# Fitting a nanobody around a helix glutamate

One glutamate stands out on the target, a GIY-YIG domain-containing protein from Archaeoglobaceae. It sits on a helix, and all three binding loops (CDRs) of a 118-residue starting nanobody reach it. Every structure and outcome here is a model's prediction, untested at the bench.

Target sequence: MYSCEHKDSGKKEWLPSYNYILRLHTYCGSCGTVKNVTTDRGRGIGYFSNVLSRMRAHLERKGYKVGRAQIRLVLLEFESSGFADPYSVSFSQQKEVFAAIVRKYVKVTKGYVMGFME

Starting nanobody: QVQLQESGGGLVQAGGSLRLSCAASGYTVSKYNNGWYRQAPGKEREFVAAILVSGVLNYADSVKGRFTISRDNAKNTVYLQMNSLKPEDTAVYYCAANELGRDGKPYWGQGTQVTVSS

The predicted pose of the binder on its target:
Amino acid sequence: MYSCEHKDSGKKEWLPSYNYILRLHTYCGSCGTVKNVTTDRGRGIGYFSNVLSRMRAHLERKGYKVGRAQIRLVLLEFESSGFADPYSVSFSQQKEVFAAIVRKYVKVTKGYVMGFME
Amino acid sequence: QVQLQESGGGLVQAGGSLRLSCAASGYTVSKYNNGWYRQAPGKEREFVAAILVSGVLNYADSVKGRFTISRDNAKNTVYLQMNSLKPEDTAVYYCAANELGRDGKPYWGQGTQVTVSS
């Protein structure tokens, strides 16, 4: 069948991040043709790496030390947390989980971490 | 030689409860990110829940408030308590374990069938 109106919402996948930008590819559920390519600057691992970098810089300006090992552990744990399937996890839920992980390794409040995420 | 063995699946009425177990060997559950995924016939495998190395919990939006993941370090076992079950929860449930720093590729169990009748 060659005539498809592409009305069926199908498979979605996040493809390679670049400079903290992920691209969401949406496929037609009927024919598999790529319907849409969008970005979600708020959902990639690069976004959360940037959050940590800004948070670390802010803490260090205040005289607190945040080691690179701690930052690396946060990202490794978050990356392995089910983040590979963003369709099952809302952006709000990603932020909550990320902040919870940060607080296991860095002595900050939830509100402080959330303040670096839009 | 990481091995994961699921148990506790079965047939249950809608509104009912089940507890799945994932007995782990070849690794210590508290040192890995552990999770549950499910796959219904004709659908892609989807994320359900995770308990991270740090103790942080992560749930898919579709199960949040109904399912609870936990672990028992003494028994080296991960659990999924499933309450208020719905027919759409019918699937094969797989436990998974992710070693931090292994590109996020999990070790998988063999799966246990959960069937929720109306």

Numbering runs sequentially along each chain, with no antibody scheme, making that glutamate Glu77. The binder's Asn33 and Ser54 hydrogen-bond to it, while its Leu52 and Leu100 rest against it. Each round makes swaps in the incumbent, the best binder so far.

## Round 1: L52F/S54G

In CDR2, Leu52 lies against target Glu77, Ser81 and Ile101, while Ser54 bonds to Glu77 and touches Lys104. Would L52F/S54G bind better or worse?

Result: Far worse, by prediction. The model finds no reliable binding position. Phenylalanine may crowd leucine's space, and glycine has no hydroxyl to offer the glutamate.

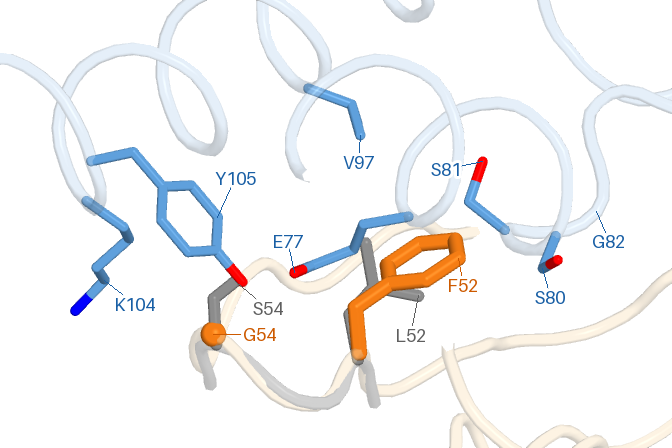
L52F/S54G, with old side chains gray, new ones orange and target residues, including Glu77, Ser81 and Lys104, blue. Each close-up shows one of several predicted models, with close polar atoms joined by dashes; only those that persist from model to model count as bonds in the text.

## Round 2: A50G/L100F

Ala50 in CDR2 makes no lasting contact, while Leu100 in CDR3 leans on target Leu76 and Glu77. Would you keep A50G/L100F or drop it?

Result: Drop it; predicted binding suffers badly. No convincing complex forms. The ring may fit the helix surface poorly, or glycine may loosen the base of CDR2.

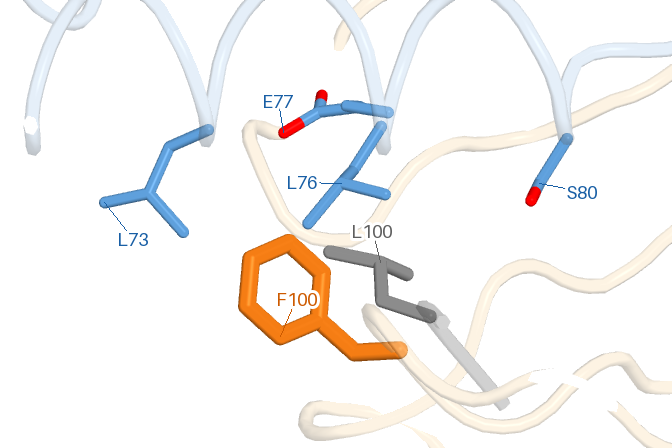
L100F beside target Leu73, Leu76, Glu77 and Ser80.

## Round 3: V53A/S54G

The binder's Val53 only grazes target Glu77, the hydrogen-bond partner of its neighbour Ser54. Which bin suits V53A/S54G: stronger binder, weaker binder or no change?

Result: A much weaker binder in the model. Its placement is uncertain. With so little contact to lose at position 53, suspicion falls on S54G, though it again has company.

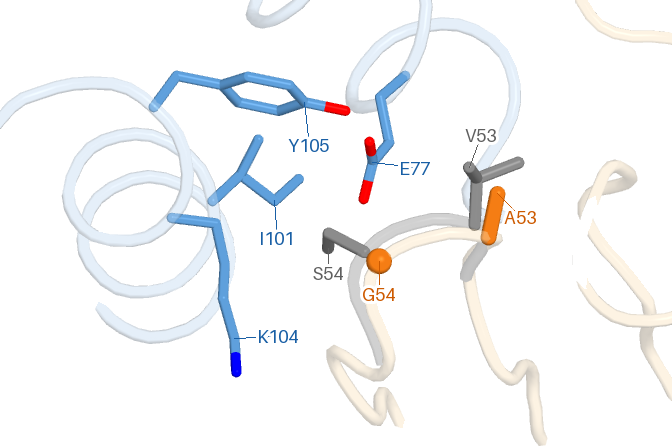
V53A/S54G near target Glu77, Ile101, Lys104 and Tyr105.

## Round 4: S54P/L100I

Binder Ser54 holds target Glu77 through both backbone and side chain, and binder Leu100 covers target Leu76 and Glu77. Is S54P/L100I affinity-enhancing, affinity-reducing or neutral?

Result: Sharply affinity-reducing, as computed. No dependable pose emerges. Proline lacks both a backbone NH and a hydroxyl, so it probably forfeits both bonds. Isoleucine's different branching could add to the cost.

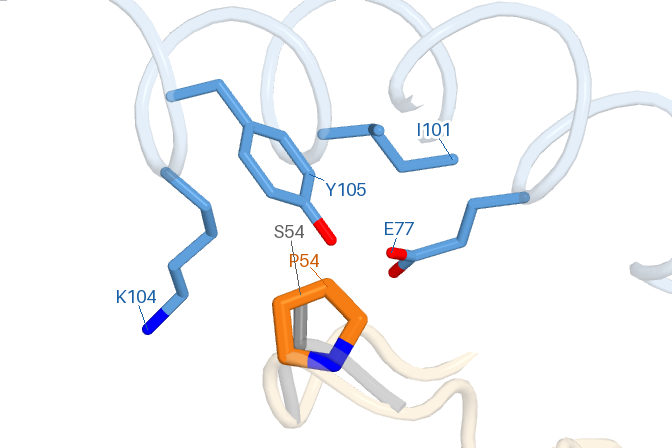
S54P with target Glu77, Lys104 and Tyr105.

## Round 5: N33D/V56I

Asn33 in CDR1 hydrogen-bonds to the target backbone at Glu77 and Ser80. Val56 in CDR2 nestles against target Ala100, Ile101 and Lys104. Does N33D/V56I sacrifice binding strength?

Result: Yes, a great deal of predicted strength. The model cannot place the variant securely. Aspartate cannot donate hydrogen bonds as asparagine does, and its charge may repel Glu77. Isoleucine might also be too large.

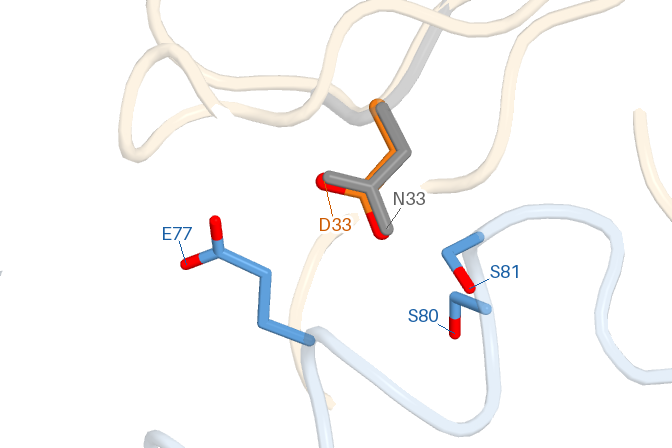
N33D beside target Glu77, Ser80 and Ser81.

## Round 6: L52H/G104S

Binder Leu52 sits among target Glu77, Ser81 and Ile101, whereas Gly104 in CDR3 has no regular partner. After L52H/G104S, how well does the nanobody bind?

Result: Probably far less well, the model says. No clear binding mode remains. Flat, polar histidine is plausibly a poor substitute for leucine against the greasy Ile101.

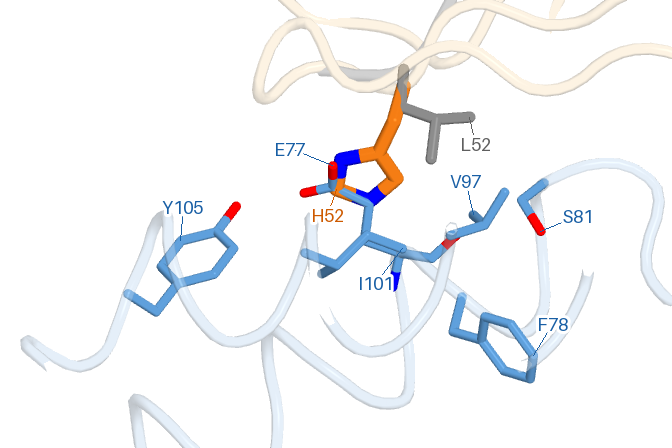
L52H among target residues including Glu77, Ser81 and Ile101.

## Round 7: S54G/L57F

In CDR2, Ser54 bonds to target Glu77, while Leu57 makes no consistent contact. If you ordered S54G/L57F, should you expect better or worse binding?

Result: Worse; predicted binding drops steeply. There is no trustworthy pose. S54G has now failed with three different partners, making the lost serine the simplest explanation.

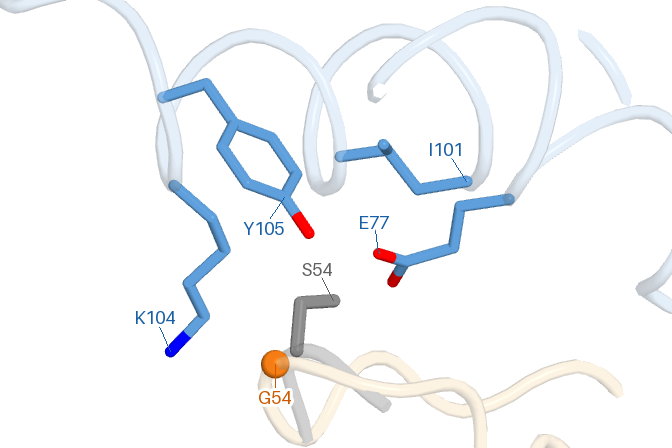
S54G near target Glu77, Ile101 and Lys104.

## Round 8: Y59F/G104H

Tyr59 in CDR2 just brushes target Gln93, and Gly104 in CDR3 has no stable contact. Is Y59F/G104H one to keep or drop?

Result: Keep it; predicted binding improves greatly, and it becomes the incumbent. Phe59 skims target Val89 and Gln93, His104 finds no steady partner, and binder Lys64 gains a hydrogen bond to Gln93. These modest changes do not readily explain so large a gain, and neither swap can claim it alone.

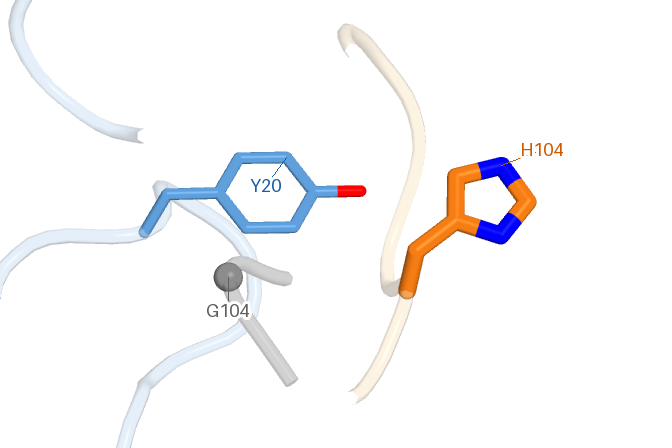
G104H with target Tyr20.

## Round 9: L57P/N58R

In CDR2, Leu57 now lightly touches target Val97, while Asn58 rests on that valine and hydrogen-bonds to target Gln93. Is L57P/N58R stronger, weaker or unchanged?

Result: Much weaker, by prediction. The complex is no longer well defined. Proline may distort the strand, and long, charged arginine may sit badly against valine.

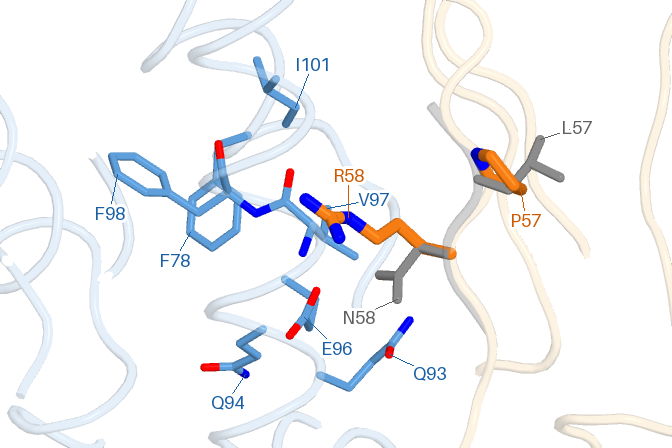
L57P/N58R near target residues including Gln93, Glu96 and Val97.

## Round 10: N58L/N98R

Binder Asn58 meets target Gln93 and Val97, and Asn98 in CDR3 touches target Ser80. How would you categorise the effect of N58L/N98R on affinity?

Result: Affinity-enhancing in the model, so both swaps join the incumbent. Leu58 presses against target Phe83 and Val97, and Arg98 keeps the Ser80 contact. The nanobody shifts, losing the packing of its Phe47 on target Val89, the backbone bond from its Asp61 to target Ser88, and the bond from its Lys64 to target Gln93. Covering a hydrophobic patch with leucine may outweigh those losses, though arginine could share the credit.

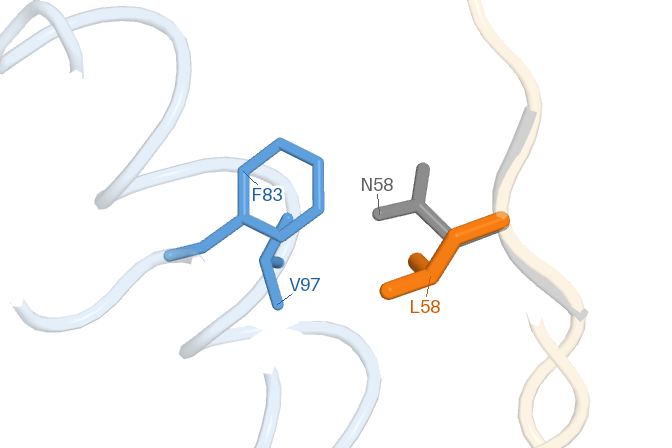
N58L with target Phe83 and Val97.

## Round 11: F59Y/D103S

Neither Phe59 in CDR2 nor Asp103 in CDR3 now holds a steady contact. Does F59Y/D103S, which restores the original tyrosine, give up binding strength?

Result: No, predicted strength improves, and this is the new incumbent. Tyr59 has no regular partner, and Ser103 grazes target Ser80. Binder Arg98 gains contact with target Gly82, while binder Asn33 stops packing against Ser80 but keeps its hydrogen bonds. Removing a negative charge near an acidic stretch of the target may help, though the contacts leave the cause open.

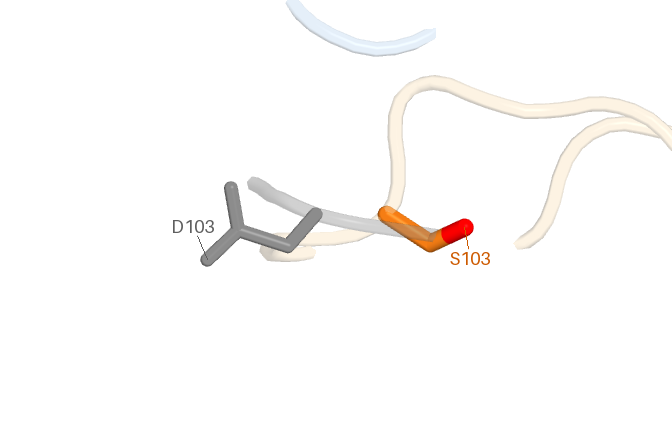
D103S, with no target residue close enough to draw.

## Round 12: S54A/G101N

Binder Ser54 bonds to target Glu77 and lies against Lys104 and Tyr105. In CDR3, the backbone of Gly101 bonds to target Ser80. How well does S54A/G101N bind?

Result: Probably far less well than the incumbent, as modelled. No settled pose appears. Alanine removes the serine hydroxyl, and a side chain at position 101 may disturb CDR3's approach to Ser80.

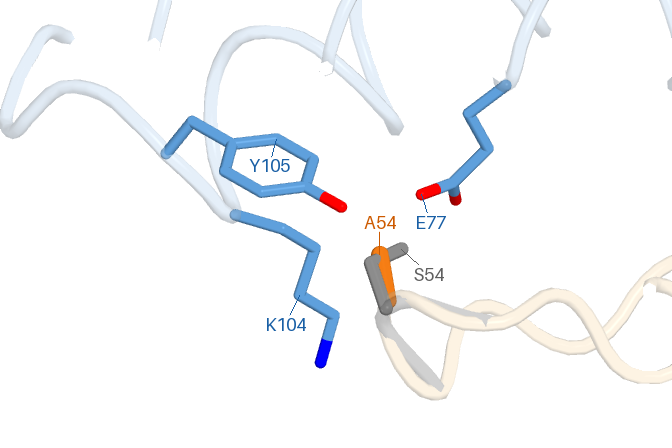
S54A beside target Glu77, Lys104 and Tyr105.

## Round 13: R98K/G101A

In CDR3, Arg98 spans target Ser80 and Gly82, and Gly101 hydrogen-bonds to that serine. Would an order of R98K/G101A buy better or worse binding?

Result: Worse; computed binding drops. The variant still docks, but Lys98 reaches only Ser80, and Ala101 loses the backbone bond, merely brushing target Leu76 and Ser80. Arginine's broad tip and glycine's flexibility may both suit this target loop.

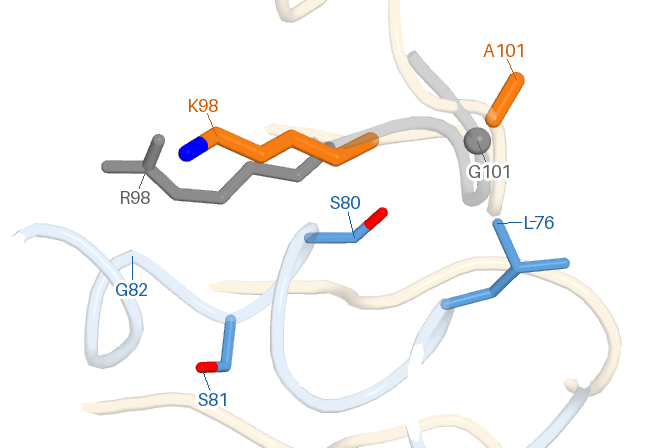
R98K/G101A with target Leu76, Ser80, Ser81 and Gly82.

## Round 14: L52I/R98S

Binder Leu52 contacts target Glu77, Ser81 and Ile101, while binder Arg98 lies along target Ser80 and Gly82. Keep L52I/R98S, or drop it?

Result: Drop it; expected binding suffers heavily. The model offers no firm placement. Serine is probably too short to cover the loop, and isoleucine, though the same size as leucine, branches nearer the backbone and may not fit.

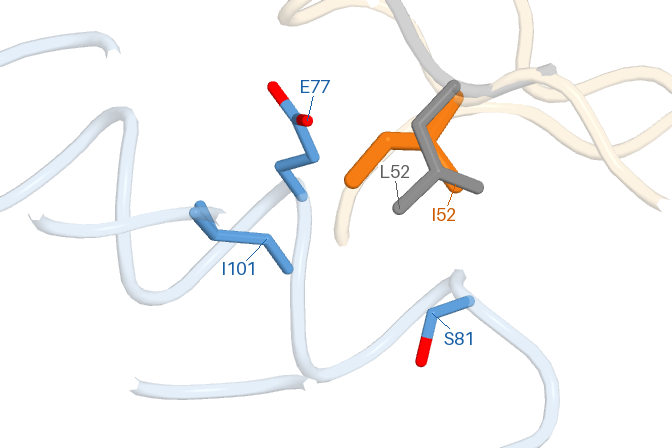
L52I among target Glu77, Ser81 and Ile101.

## Round 15: V56D/H104L

Binder Val56 sits against target Ala100, Ile101 and Lys104. The binder's His104 has by now come to rest on target Glu79. Where does V56D/H104L belong: stronger, weaker or no change?

Result: A far weaker binder, by prediction. Its pose is unreliable. Despite the nearby lysine, aspartate probably pays to put a charge on a hydrophobic surface. Leucine also removes a polar neighbour from Glu79.

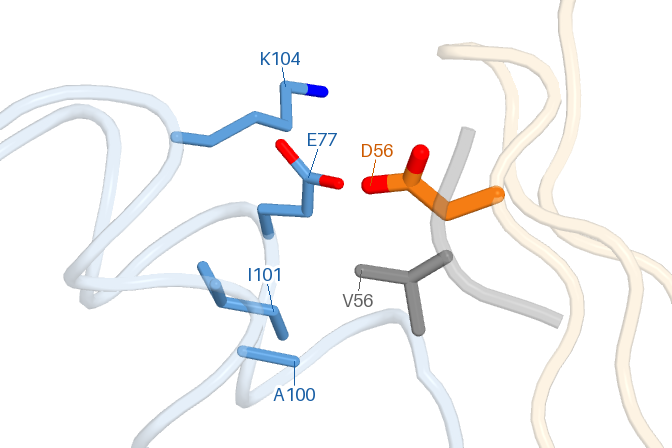
V56D with target Glu77, Ala100, Ile101 and Lys104.

## Round 16: L52R/S103N

Binder Leu52 is tucked against target Glu77, Ser81 and Ile101, and binder Ser103 only skims target Ser80. Does L52R/S103N enhance affinity, reduce it or leave it alone?

Result: It greatly reduces predicted affinity. No credible complex results. Arginine could in principle pair with Glu77, but the space seems to suit a compact, nonpolar side chain.

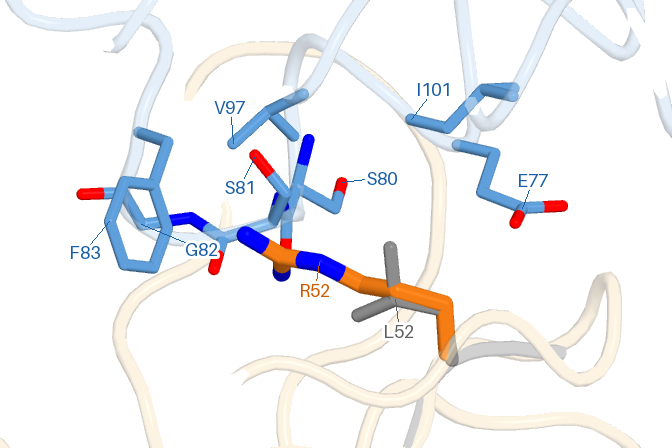
L52R near target residues including Glu77, Ser81, Phe83 and Ile101.

## Round 17: N33H/S54Y

The binder's Asn33 bonds to the target backbone at Glu77 and Ser80, and its Ser54 also holds Glu77. Does N33H/S54Y cost binding strength?

Result: Yes, the predicted loss is large. The nanobody has no assured position. Both replacements can form hydrogen bonds, but their rings probably put the polar groups out of register with the target.

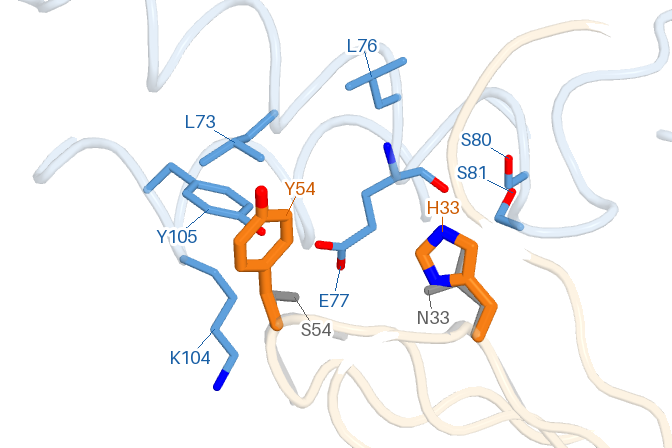
N33H/S54Y with target residues including Glu77, Ser80, Lys104 and Tyr105.

## Round 18: N33D/V53W

Binder Asn33 engages the backbone of target Glu77 and Ser80, while binder Val53 glances off target Glu77 and Tyr105. After N33D/V53W, how good is binding?

Result: Probably much poorer, according to the model. No pose is well supported. A second failure with N33D suggests that the neutral amide matters, although tryptophan's bulk could also be responsible.

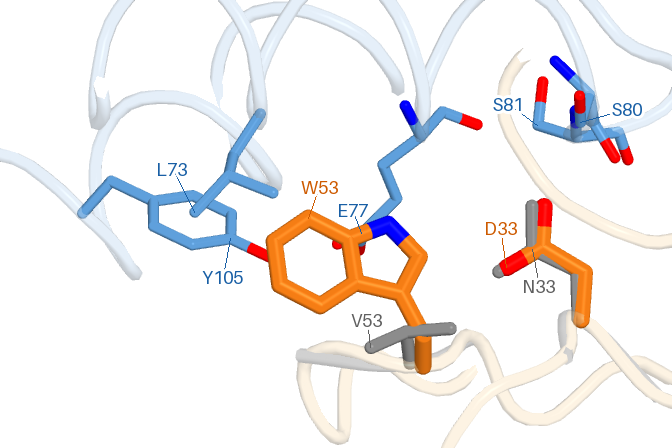
N33D/V53W near target Leu73, Glu77, Ser80, Ser81 and Tyr105.

## What this target wants

The overall best is the incumbent from round 11. It carries N58L/N98R/D103S/G104H, with position 59 back to tyrosine. Its modelled interface is confident, and it is predicted to bind far better than the starting nanobody.

Final sequence: QVQLQESGGGLVQAGGSLRLSCAASGYTVSKYNNGWYRQAPGKEREFVAAILVSGVLLYADSVKGRFTISRDNAKNTVYLQMNSLKPEDTAVYYCAARELGRSHKPYWGQGTQVTVSS

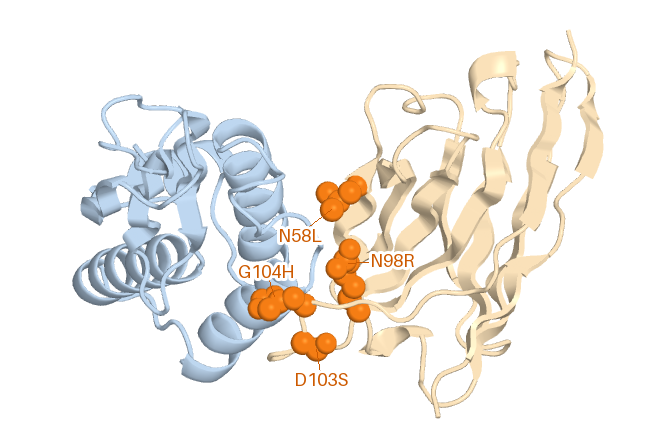
The final complex, with the target pale blue, the binder pale orange and side chains that differ from the start as orange spheres.

The predictions favor small, neutral hydrogen-bond donors around target Glu77, namely the binder's Asn33 and Ser54. Beside them, they favor aliphatic side chains: binder Leu52 and Val56 against target Ile101, binder Leu100 against target Leu76, and binder Leu58 over target Phe83 and Val97. The binder's framework residue Phe47 also meets Phe83.

Along the target loop at Ser80 and Gly82, the favored CDR3 has a long arginine at 98 and a glycine at 101, with the backbones of binder Glu99 and Gly101 bonding to Ser80. The binder's polar Ser103 and His104 sit at the rim, the latter against target Glu79.

Because swaps always come in pairs here, advice about any single position is an inference. Still, the predictions argue against rings or charges at binder positions 33 and 52, charge at 56, proline in CDR2, and replacing Ser54 or Gly101. Every predicted gain leaves the original grip on Glu77 intact and changes the residues around it.